# Designing a nanobody against a Campylobacter rhodanese domain-containing protein

Target sequence: MRKILLLGAAAAMAFAEISTVQVSPEAIKNYEQIVDIRTPAEWMETGVIKGAKTITFNATDKEGFLNELKANVDLKKPVALICRSGRRSAAAAMMIDSPELNIINLDGGMGSLINQGYKTTPYQK

Starting nanobody sequence: QLQLVESGGGLVQAGGSMRLSCAASRNIARSLVGWHRQAPGKQRELVAKILGDDTDYADSVKGRFTISRDNTKNTVYLQMNSLKVEDTAVYYCAAFSSRLDNLYWGQGTQVTVSS

Structure prediction before any mutation:
């Protein structure tokens, strides 16, 4: 049993440690806010996780990506990012990492999740 | 492929300075580049990042470390001043290539700060 964490009293860090979680149908149930950062073509091809927000990652436009996140999710709560394999979501997490954000990288991506038998929801514009 | 090679590490006395270099095999002027470090028994942590002219730093290094870029050499630097024993780690650079849609890592350079 670990000591209780003092929420809000923890040492402030300029960069939060990026949390990486191996994706599975069970693991995604732990996250209220999942953002699929792939392209529209990819969403149409495979579908998405039920309830996920869809925001394409642009590695050259940090402000644009953050603005789209603010418009679609509550940044005061954990936000899980998922792409095809985990590489784009790891880069996105590095790009936006700050002490005010709790970003989770879902490693293995939609590829791994679907291969584990997860039934996606069709993407509708 | 993008290759990244770190250099400039070594042994330095506490209070000293050292500059690390991350040389890229391709143009990284518009790439997100981060310097990370991993001390023995600890997780790898981001210490500095640069995207275009936008720079940011971990609180533990702010005011002591400076990230910079020389686009004519495809090289990103980490100038480390006022070094502390706690800065001892393997330092890695990472760069994301939008064209190759991938995050690339160097092999790392050891920095050892002695008291």
């Amino acid at each position: 049993m670990r000591k209780i964490l003092l929420l809000g009293a923890a040492a402030a860090m300029a960069f939060a440690e990026i949390s990486t979680v191996q994706v599975s149908p069970e693991a995604i149930k732990n996250y209220e806010q999942i953002v699929d950062i792939r392209t529209p073509a990819e969403w149409m091809e495979t579908g998405v996780i039920k309830g996920a927000k869809t925001i394409t990652f642009n590695a050259t436009d940090k402000e644009g990506f953050l603005n789209e996140l603010k418009a679609n999710v509550d940044l005061k709560k954990p936000v899980a990012l998922i792409c095809r394999s985990g590489r784009r979501s790891a880069a996105a997490a590095m790009m936006i990492d700050s002490p005010e954000l709790n970003i989770i990288n879902l490693d293995g991506g939609m590829g791994s999740l679907i291969n584990q038998g997860y039934k996606t929801t069709p993407y509708q514009k | 492929q993008l290759q990244l090679v770190e250099s400039g590490g070594g042994l330095v006395q506490a209070g000293g300075s050292m500059r690390l270099s991350c040389a890229a095999s391709r143009n990284i002027a518009r790439s997100l580049v981060g310097w990370h470090r991993q001390a023995p028994g600890k997780q790898r942590e981001l210490v500095a990042k640069i995207l275009g002219d936008d720079t940011d730093y971990a609180d533990s290094v702010k005011g002591r470390f400076t990230i910079s870029r020389d686009n004519t050499k495809n090289t990103v630097y980490l100038q480390m001043n006022s070094l502390k024993v706690e800065d001892t780690a393997v330092y890695y650079c990472a760069a994301f290539s939008s064209r190759l849609d991938n995050l690339y890592w160097g092999q790392g350079t050891q920095v050892t700060v002695s008291s």

The site on this Campylobacter rhodanese domain-containing protein centres on a helix bearing basic R87 and R88 and nonpolar A91, M94 and M95. Around it lie target segments A12 to E17, F57 to K62, and D97 to P99.

At the start, nanobody L32, L46 and L51 cover the helix's methionines, while nanobody D54 and D101 form salt bridges with target K62 and R88, respectively. Below, residues belong to the nanobody unless marked as the target's. Numbering runs sequentially along each chain, without an antibody scheme.

All structures and changes in binding are computed predictions, with no laboratory measurement behind them. Each round alters the parent sequence, meaning the best design so far.

## Round 1

Q: What does Y57N+N102E do?

A: The variant is predicted to bind more weakly, so the parent sequence stays. In the parent, N102 in CDR3 lies against target R87 and hydrogen-bonds to it, while Y57 in CDR2 only grazes target F15. Glutamate might seem a natural partner for arginine, but the variant cannot be placed reliably, and neither substitution can be singled out.

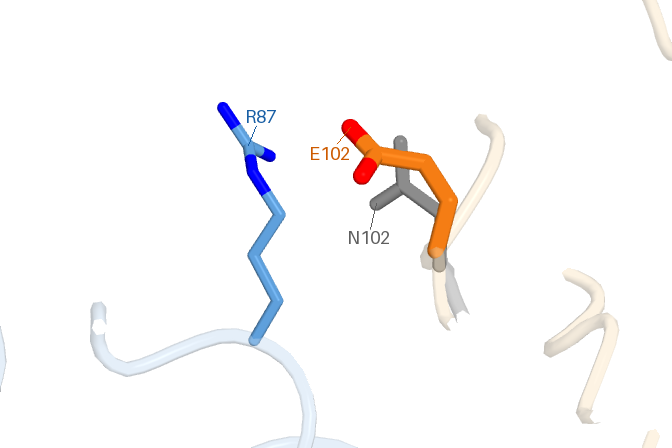
N102E beside target R87, with the old side chain in gray, the new one in orange and the target in blue. These views use one predicted model apiece and draw its polar contacts as dashes; only those that persist from model to model count as bonds in the text.

## Round 2

Q: How does Y57E+L103F fare?

A: It is predicted to bind more tightly and becomes the parent sequence. L103 in CDR3 only brushes target A90, A91 and M94, whereas the larger F103 settles onto target A91 and M94. Position 57 remains at the fringe of target F15. Better coverage of the nonpolar helix face is the likelier explanation, although the substitutions come together. The gain comes despite Q43 losing contact with target E17, and F96 with target F57.

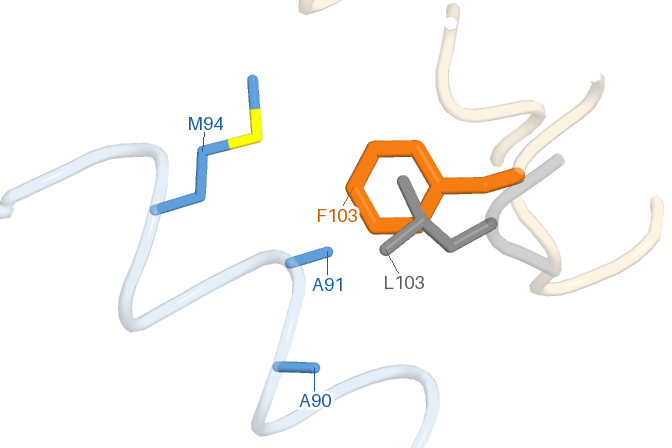
L103F with target A90, A91 and M94.

## Round 3

Q: What happens with K49L?

A: This substitution is predicted to be very harmful and is dropped. K49 in CDR2 rests against target F15 and M94 and hydrogen-bonds to the backbone of target M94, M95 and D97. The variant has no dependable binding geometry. Leucine retains nonpolar bulk but lacks the amino group, which suggests that those bonds at the end of the helix matter.

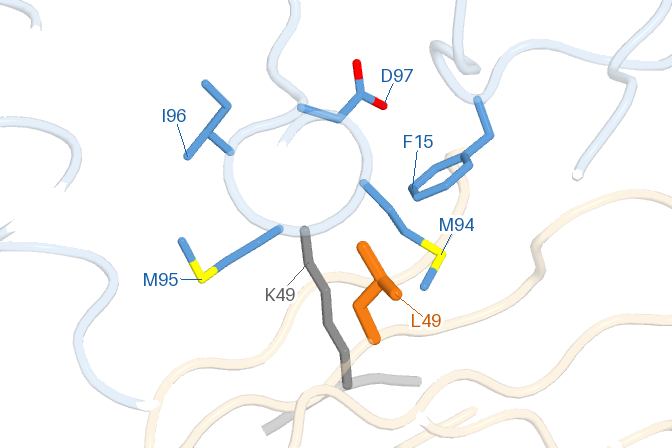
K49L among target F15, M94, M95 and D97.

## Round 4

Q: What is the effect of G34K+D54K?

A: The pair is predicted to bind much more weakly, with no convincing complex, and is discarded. D54 in CDR2 pairs with target K62, so a lysine there could turn attraction into repulsion. G34 in CDR1 just reaches target M94 and may leave no room for a long side chain. Either or both could be responsible.

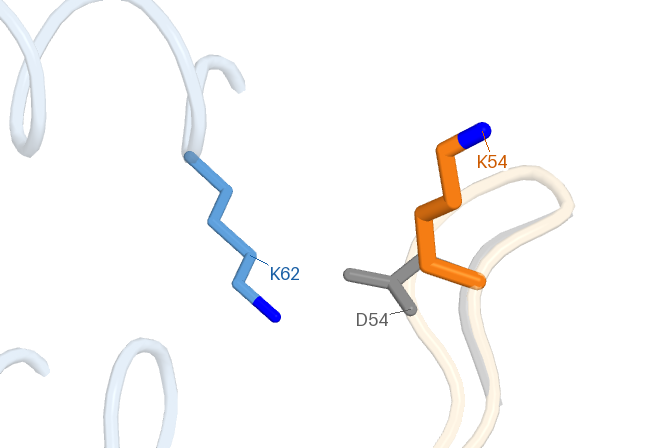
D54K near target K62, with the variant superimposed on the parent's pose.

## Round 5

Q: What does S98Q change?

A: It is predicted to be helpful and joins the parent sequence. S98 in CDR3 hardly reaches target A59. Glutamine lies against target N58 and A59 and hydrogen-bonds to the backbone of target F57 and A59. The gain belongs to this substitution alone, probably because the longer side chain carries an amide to the loop's exposed backbone.

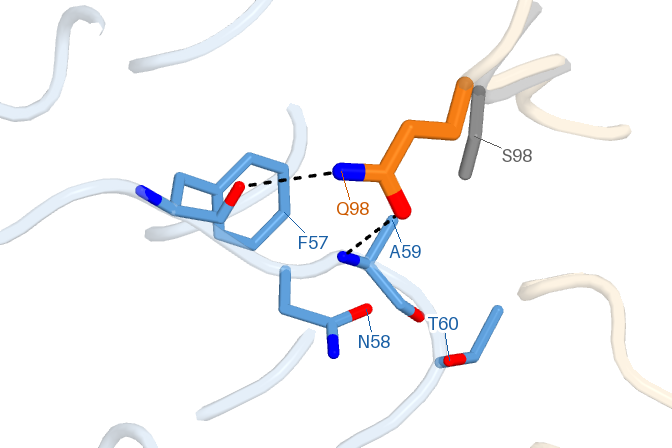
S98Q beside the target loop from F57 to T60.

## Round 6

Q: How does D56R+L100D compare with its parent?

A: The variant is predicted to bind more tightly, and both substitutions carry forward. D56 in CDR2 makes only glancing contact with target D97, another acid. R56 forms salt bridges with target E17 and D97, hydrogen-bonds to the latter's backbone, and lies against target F15 and P99. Arginine's reach and positive charge appear well suited to this acidic patch.

Elsewhere, framework H36 gains contact with target M13 and a hydrogen bond to the backbone of target A12, which R44 now also touches. Position 100 in CDR3 has no lasting contact before or after, so R56 is the more plausible contributor, though it is not tested alone.

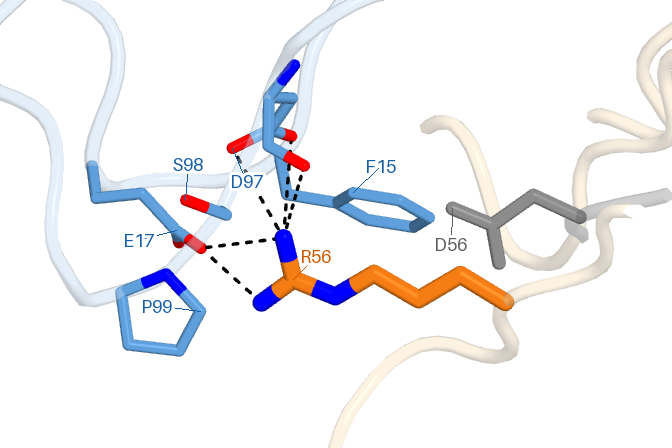
D56R with target F15, E17, D97 and P99.

## Round 7

Q: What follows from D54E+Q98S?

A: The combination is predicted to be harmful and is not kept. Returning to serine gives up the packing on target N58 and A59 and the hydrogen bond to the latter's backbone, consistent with round 5. E54 preserves the salt bridge to target K62 but no longer nestles against it, and K49 loses its bond to the backbone of target M95. Both substitutions may therefore contribute.

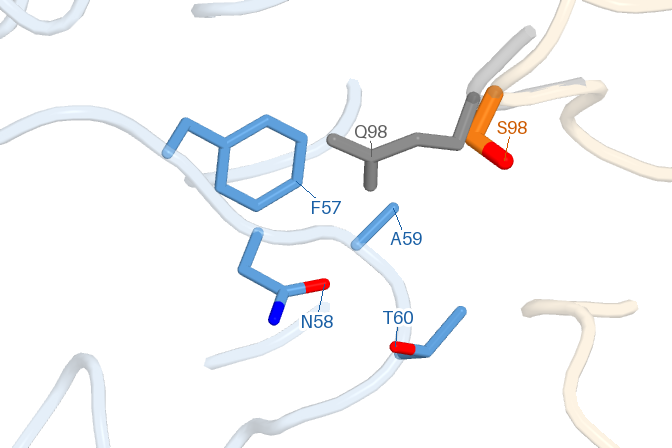
Q98S next to target F57, N58, A59 and T60.

## Round 8

Q: What about D54Y+A58L?

A: This variant is predicted to bind more weakly, leaving the parent sequence unchanged. Neutral Y54 forfeits the salt bridge with target K62 and finds no stable replacement. In CDR2, L58 contacts target F15 as alanine does. The missing charge pair is a likely cause, even though K49 gains a salt bridge with target D97.

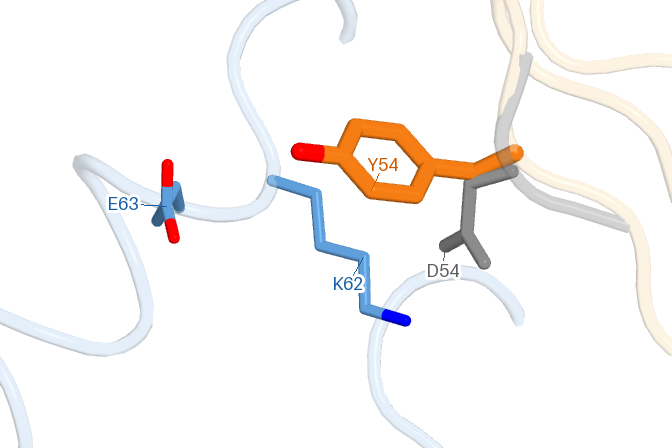
D54Y with target K62 and E63.

## Round 9

Q: What does D101E do?

A: It is predicted to be harmless but brings no clear benefit, so D101 stays. Either acid at this CDR3 position lies against target R88, forms a salt bridge with it, and bonds through its own backbone to target R87. Neighbouring N102 gains contact with target R87. The site seems to tolerate the extra length when the charge is preserved.

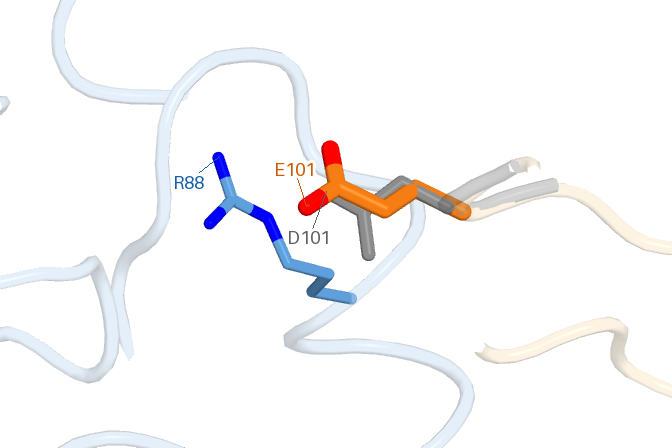
D101E beside target R88.

## Round 10

Q: How does A58V+F96E turn out?

A: It is predicted to be very harmful and is set aside, with no trustworthy placement on the target. In the parent, F96 in CDR3 sits among target F57, A59, R88 and A91. Glutamate removes the ring and puts a charge in largely nonpolar surroundings, probably at a cost that the nearby arginine cannot repay. Branching at position 58, beside target F15, may also play a part.

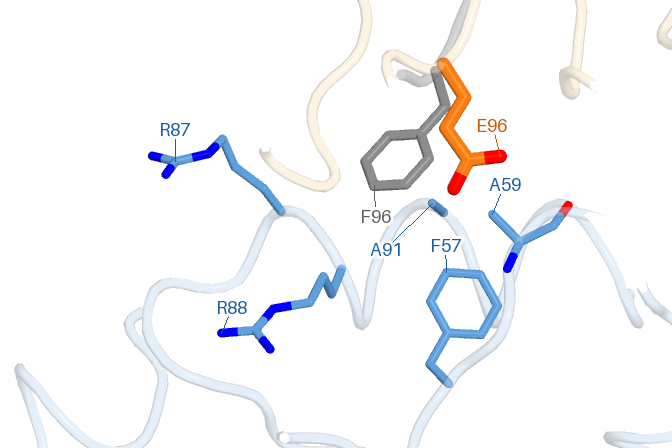
F96E overlaid on the parent's pose, with target F57, A59, R88 and A91.

## Round 11

Q: What is the result of F103I?

A: The variant is predicted to bind much more weakly, and F103 remains. The phenylalanine spans target M13, A91 and M94, while isoleucine retains only target M13. Together with leucine's marginal contacts before round 2, this suggests that hydrophobicity is insufficient here without the ring's reach and breadth.

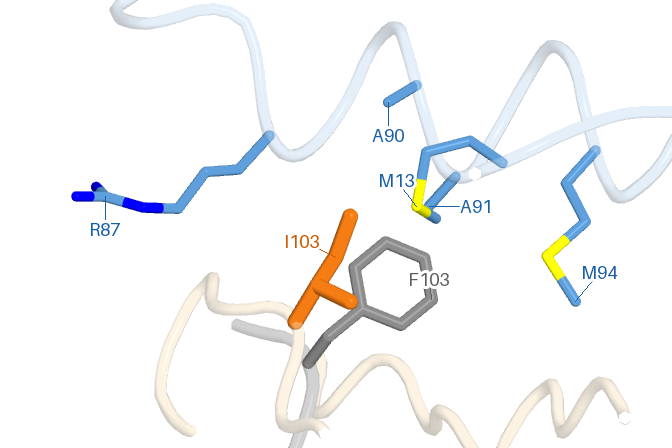
F103I with target M13, A91 and M94.

## Round 12

Q: What happens with L32G+F96P?

A: Much weaker binding is predicted, and the parent sequence stands. L32 in CDR1 covers target A91, M94 and M95, next to the patch under F96. Glycine removes that side chain, and proline replaces the aromatic ring while constraining the backbone. Lost packing and altered loop shapes are both plausible, but no reliable complex emerges to distinguish them.

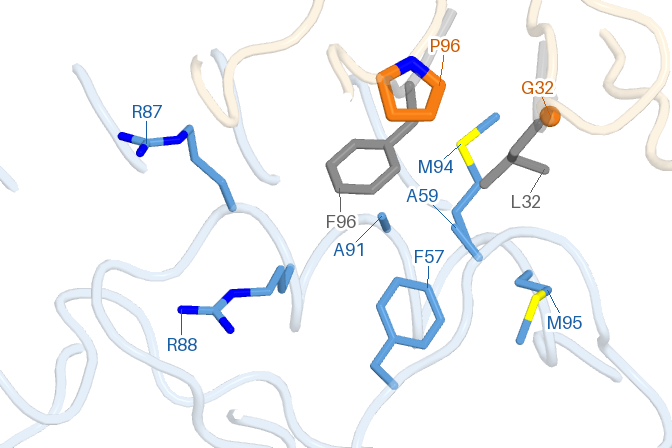
L32G+F96P placed on the parent's pose, with target F57, A59, R88, A91, M94 and M95.

## Round 13

Q: How does F96Y fare?

A: It is predicted to bind more weakly and is not adopted. Tyrosine keeps the contacts with target F57, A59 and A91 but loses the packing against target R88. Since the only addition is a hydroxyl, the pocket appears sensitive to extra size or polarity at the ring's tip.

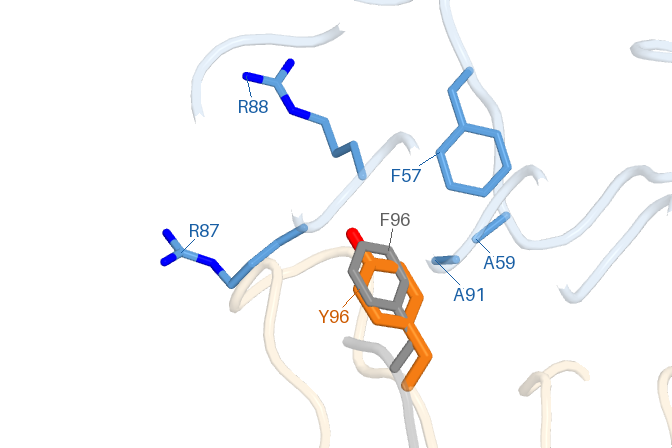
F96Y among target F57, A59, R88 and A91.

## Round 14

Q: What comes of R56S+Q98K?

A: The pair is predicted to be very harmful, and neither substitution is kept. S56 loses all of arginine's contacts, including the salt bridges to target E17 and D97. K98 hydrogen-bonds to target N58 but lacks glutamine's packing and its bond to the backbone of target A59. The contacts that H36 and R44 gain in round 6 also vanish. Weakening several patches at once may explain the size of the loss.

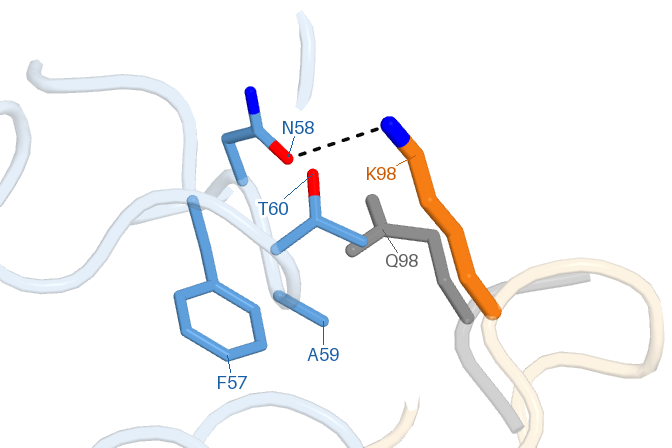
Q98K beside the target loop from F57 to T60.

## Round 15

Q: What is the effect of R56D+E57Y?

A: Restoring these starting residues is predicted to be harmful, so the parent sequence holds. D56 still contacts target F15 but cannot form salt bridges with the target's acids. Y57, like E57, only skims the surface. H36 loses its hold on target A12 and M13, and L32 on target A91, although D59 gains contact with target M13 and A14. The pattern again points to R56, without isolating it.

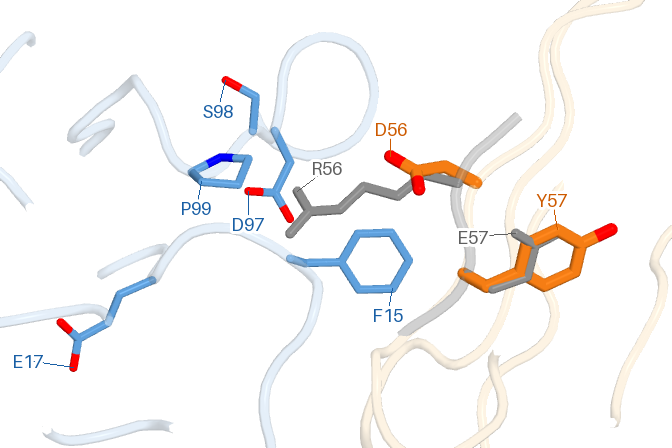
R56D+E57Y with target F15, E17, D97 and P99.

## Round 16

Q: What does L32P+F96I do?

A: The variant is predicted to bind much more weakly and is dropped, with no well-defined binding mode. Both positions stay nonpolar, so shape is a likely issue. Proline may distort CDR1 over target M94 and M95, and branched isoleucine may fail to fill the ring's space between target F57 and A91. Their effects cannot be separated.

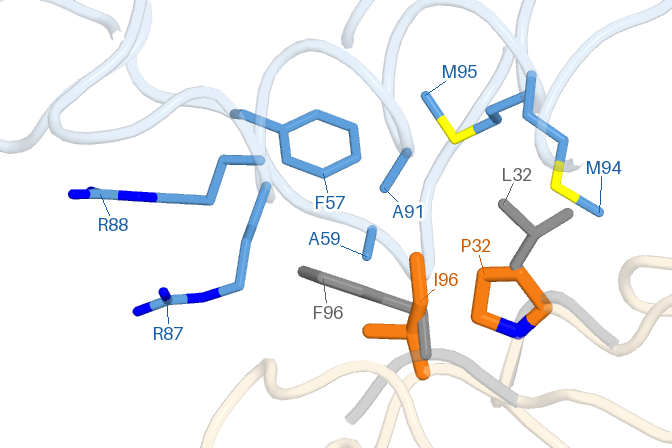
L32P+F96I superimposed on the parent's pose, with target F57, A59, R88, A91, M94 and M95.

## Round 17

Q: How does L32Y compare with its parent?

A: It is predicted to be very harmful, and L32 is retained. Leucine fits against target A91, M94 and M95, whereas the tyrosine variant cannot be positioned with confidence. Its larger, hydroxyl-bearing ring probably crowds the helix. This single substitution shows that position 32 is sensitive even with F96 intact.

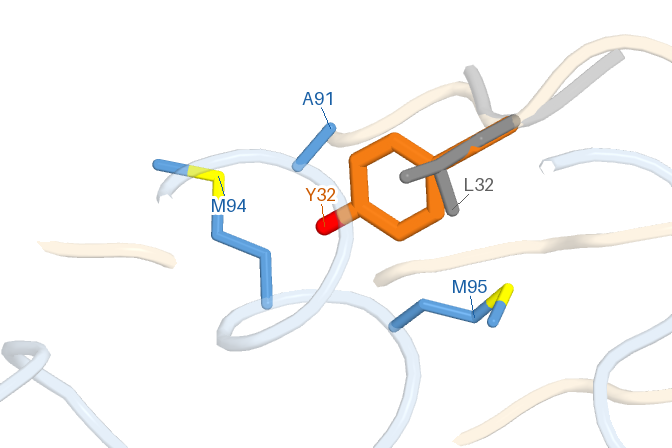
L32Y with target A91, M94 and M95.

## The resulting design

The best design comes from round 6 and carries D56R+Y57E+S98Q+L100D+L103F. It is predicted to bind much more tightly than the starting nanobody, with a confidently modelled interface.

Final sequence: QLQLVESGGGLVQAGGSMRLSCAASRNIARSLVGWHRQAPGKQRELVAKILGDDTREADSVKGRFTISRDNTKNTVYLQMNSLKVEDTAVYYCAAFSQRDDNFYWGQGTQVTVSS

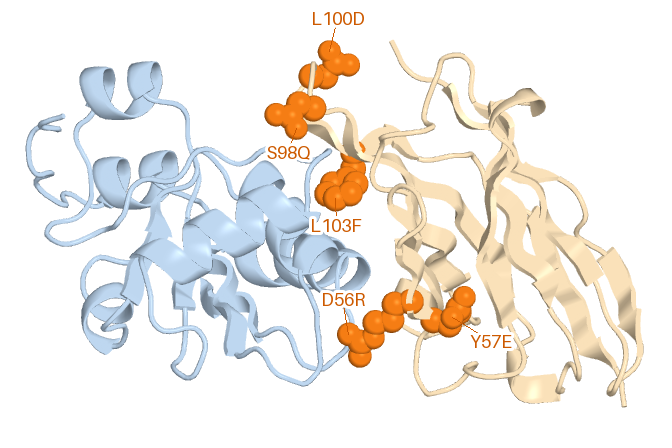
The final complex, with the target in pale blue, the nanobody in pale orange and side chains that differ from the start as orange spheres.

## What this target wants from a binder

The predictions favor a closely fitted nonpolar core over target A91, M94 and M95, with leucine at nanobody position 32 and phenylalanine at 96 and 103. Around it, they favor long polar side chains that reach the target backbone: lysine at 49 and glutamine at 98.

They also favor complementary charges: arginine at 56 for target E17 and D97, aspartate at 54 for target K62, and either acid at 101 for target R88. The evidence for 54 and 56 comes from paired substitutions, and E57 and D100 are carried along without a demonstrated benefit of their own.

The predictions argue against tyrosine at 32 or 96, isoleucine at 103 and leucine at 49. Less directly, they discourage glycine, proline or charge in the core, and removing or reversing the charges at 54 and 56.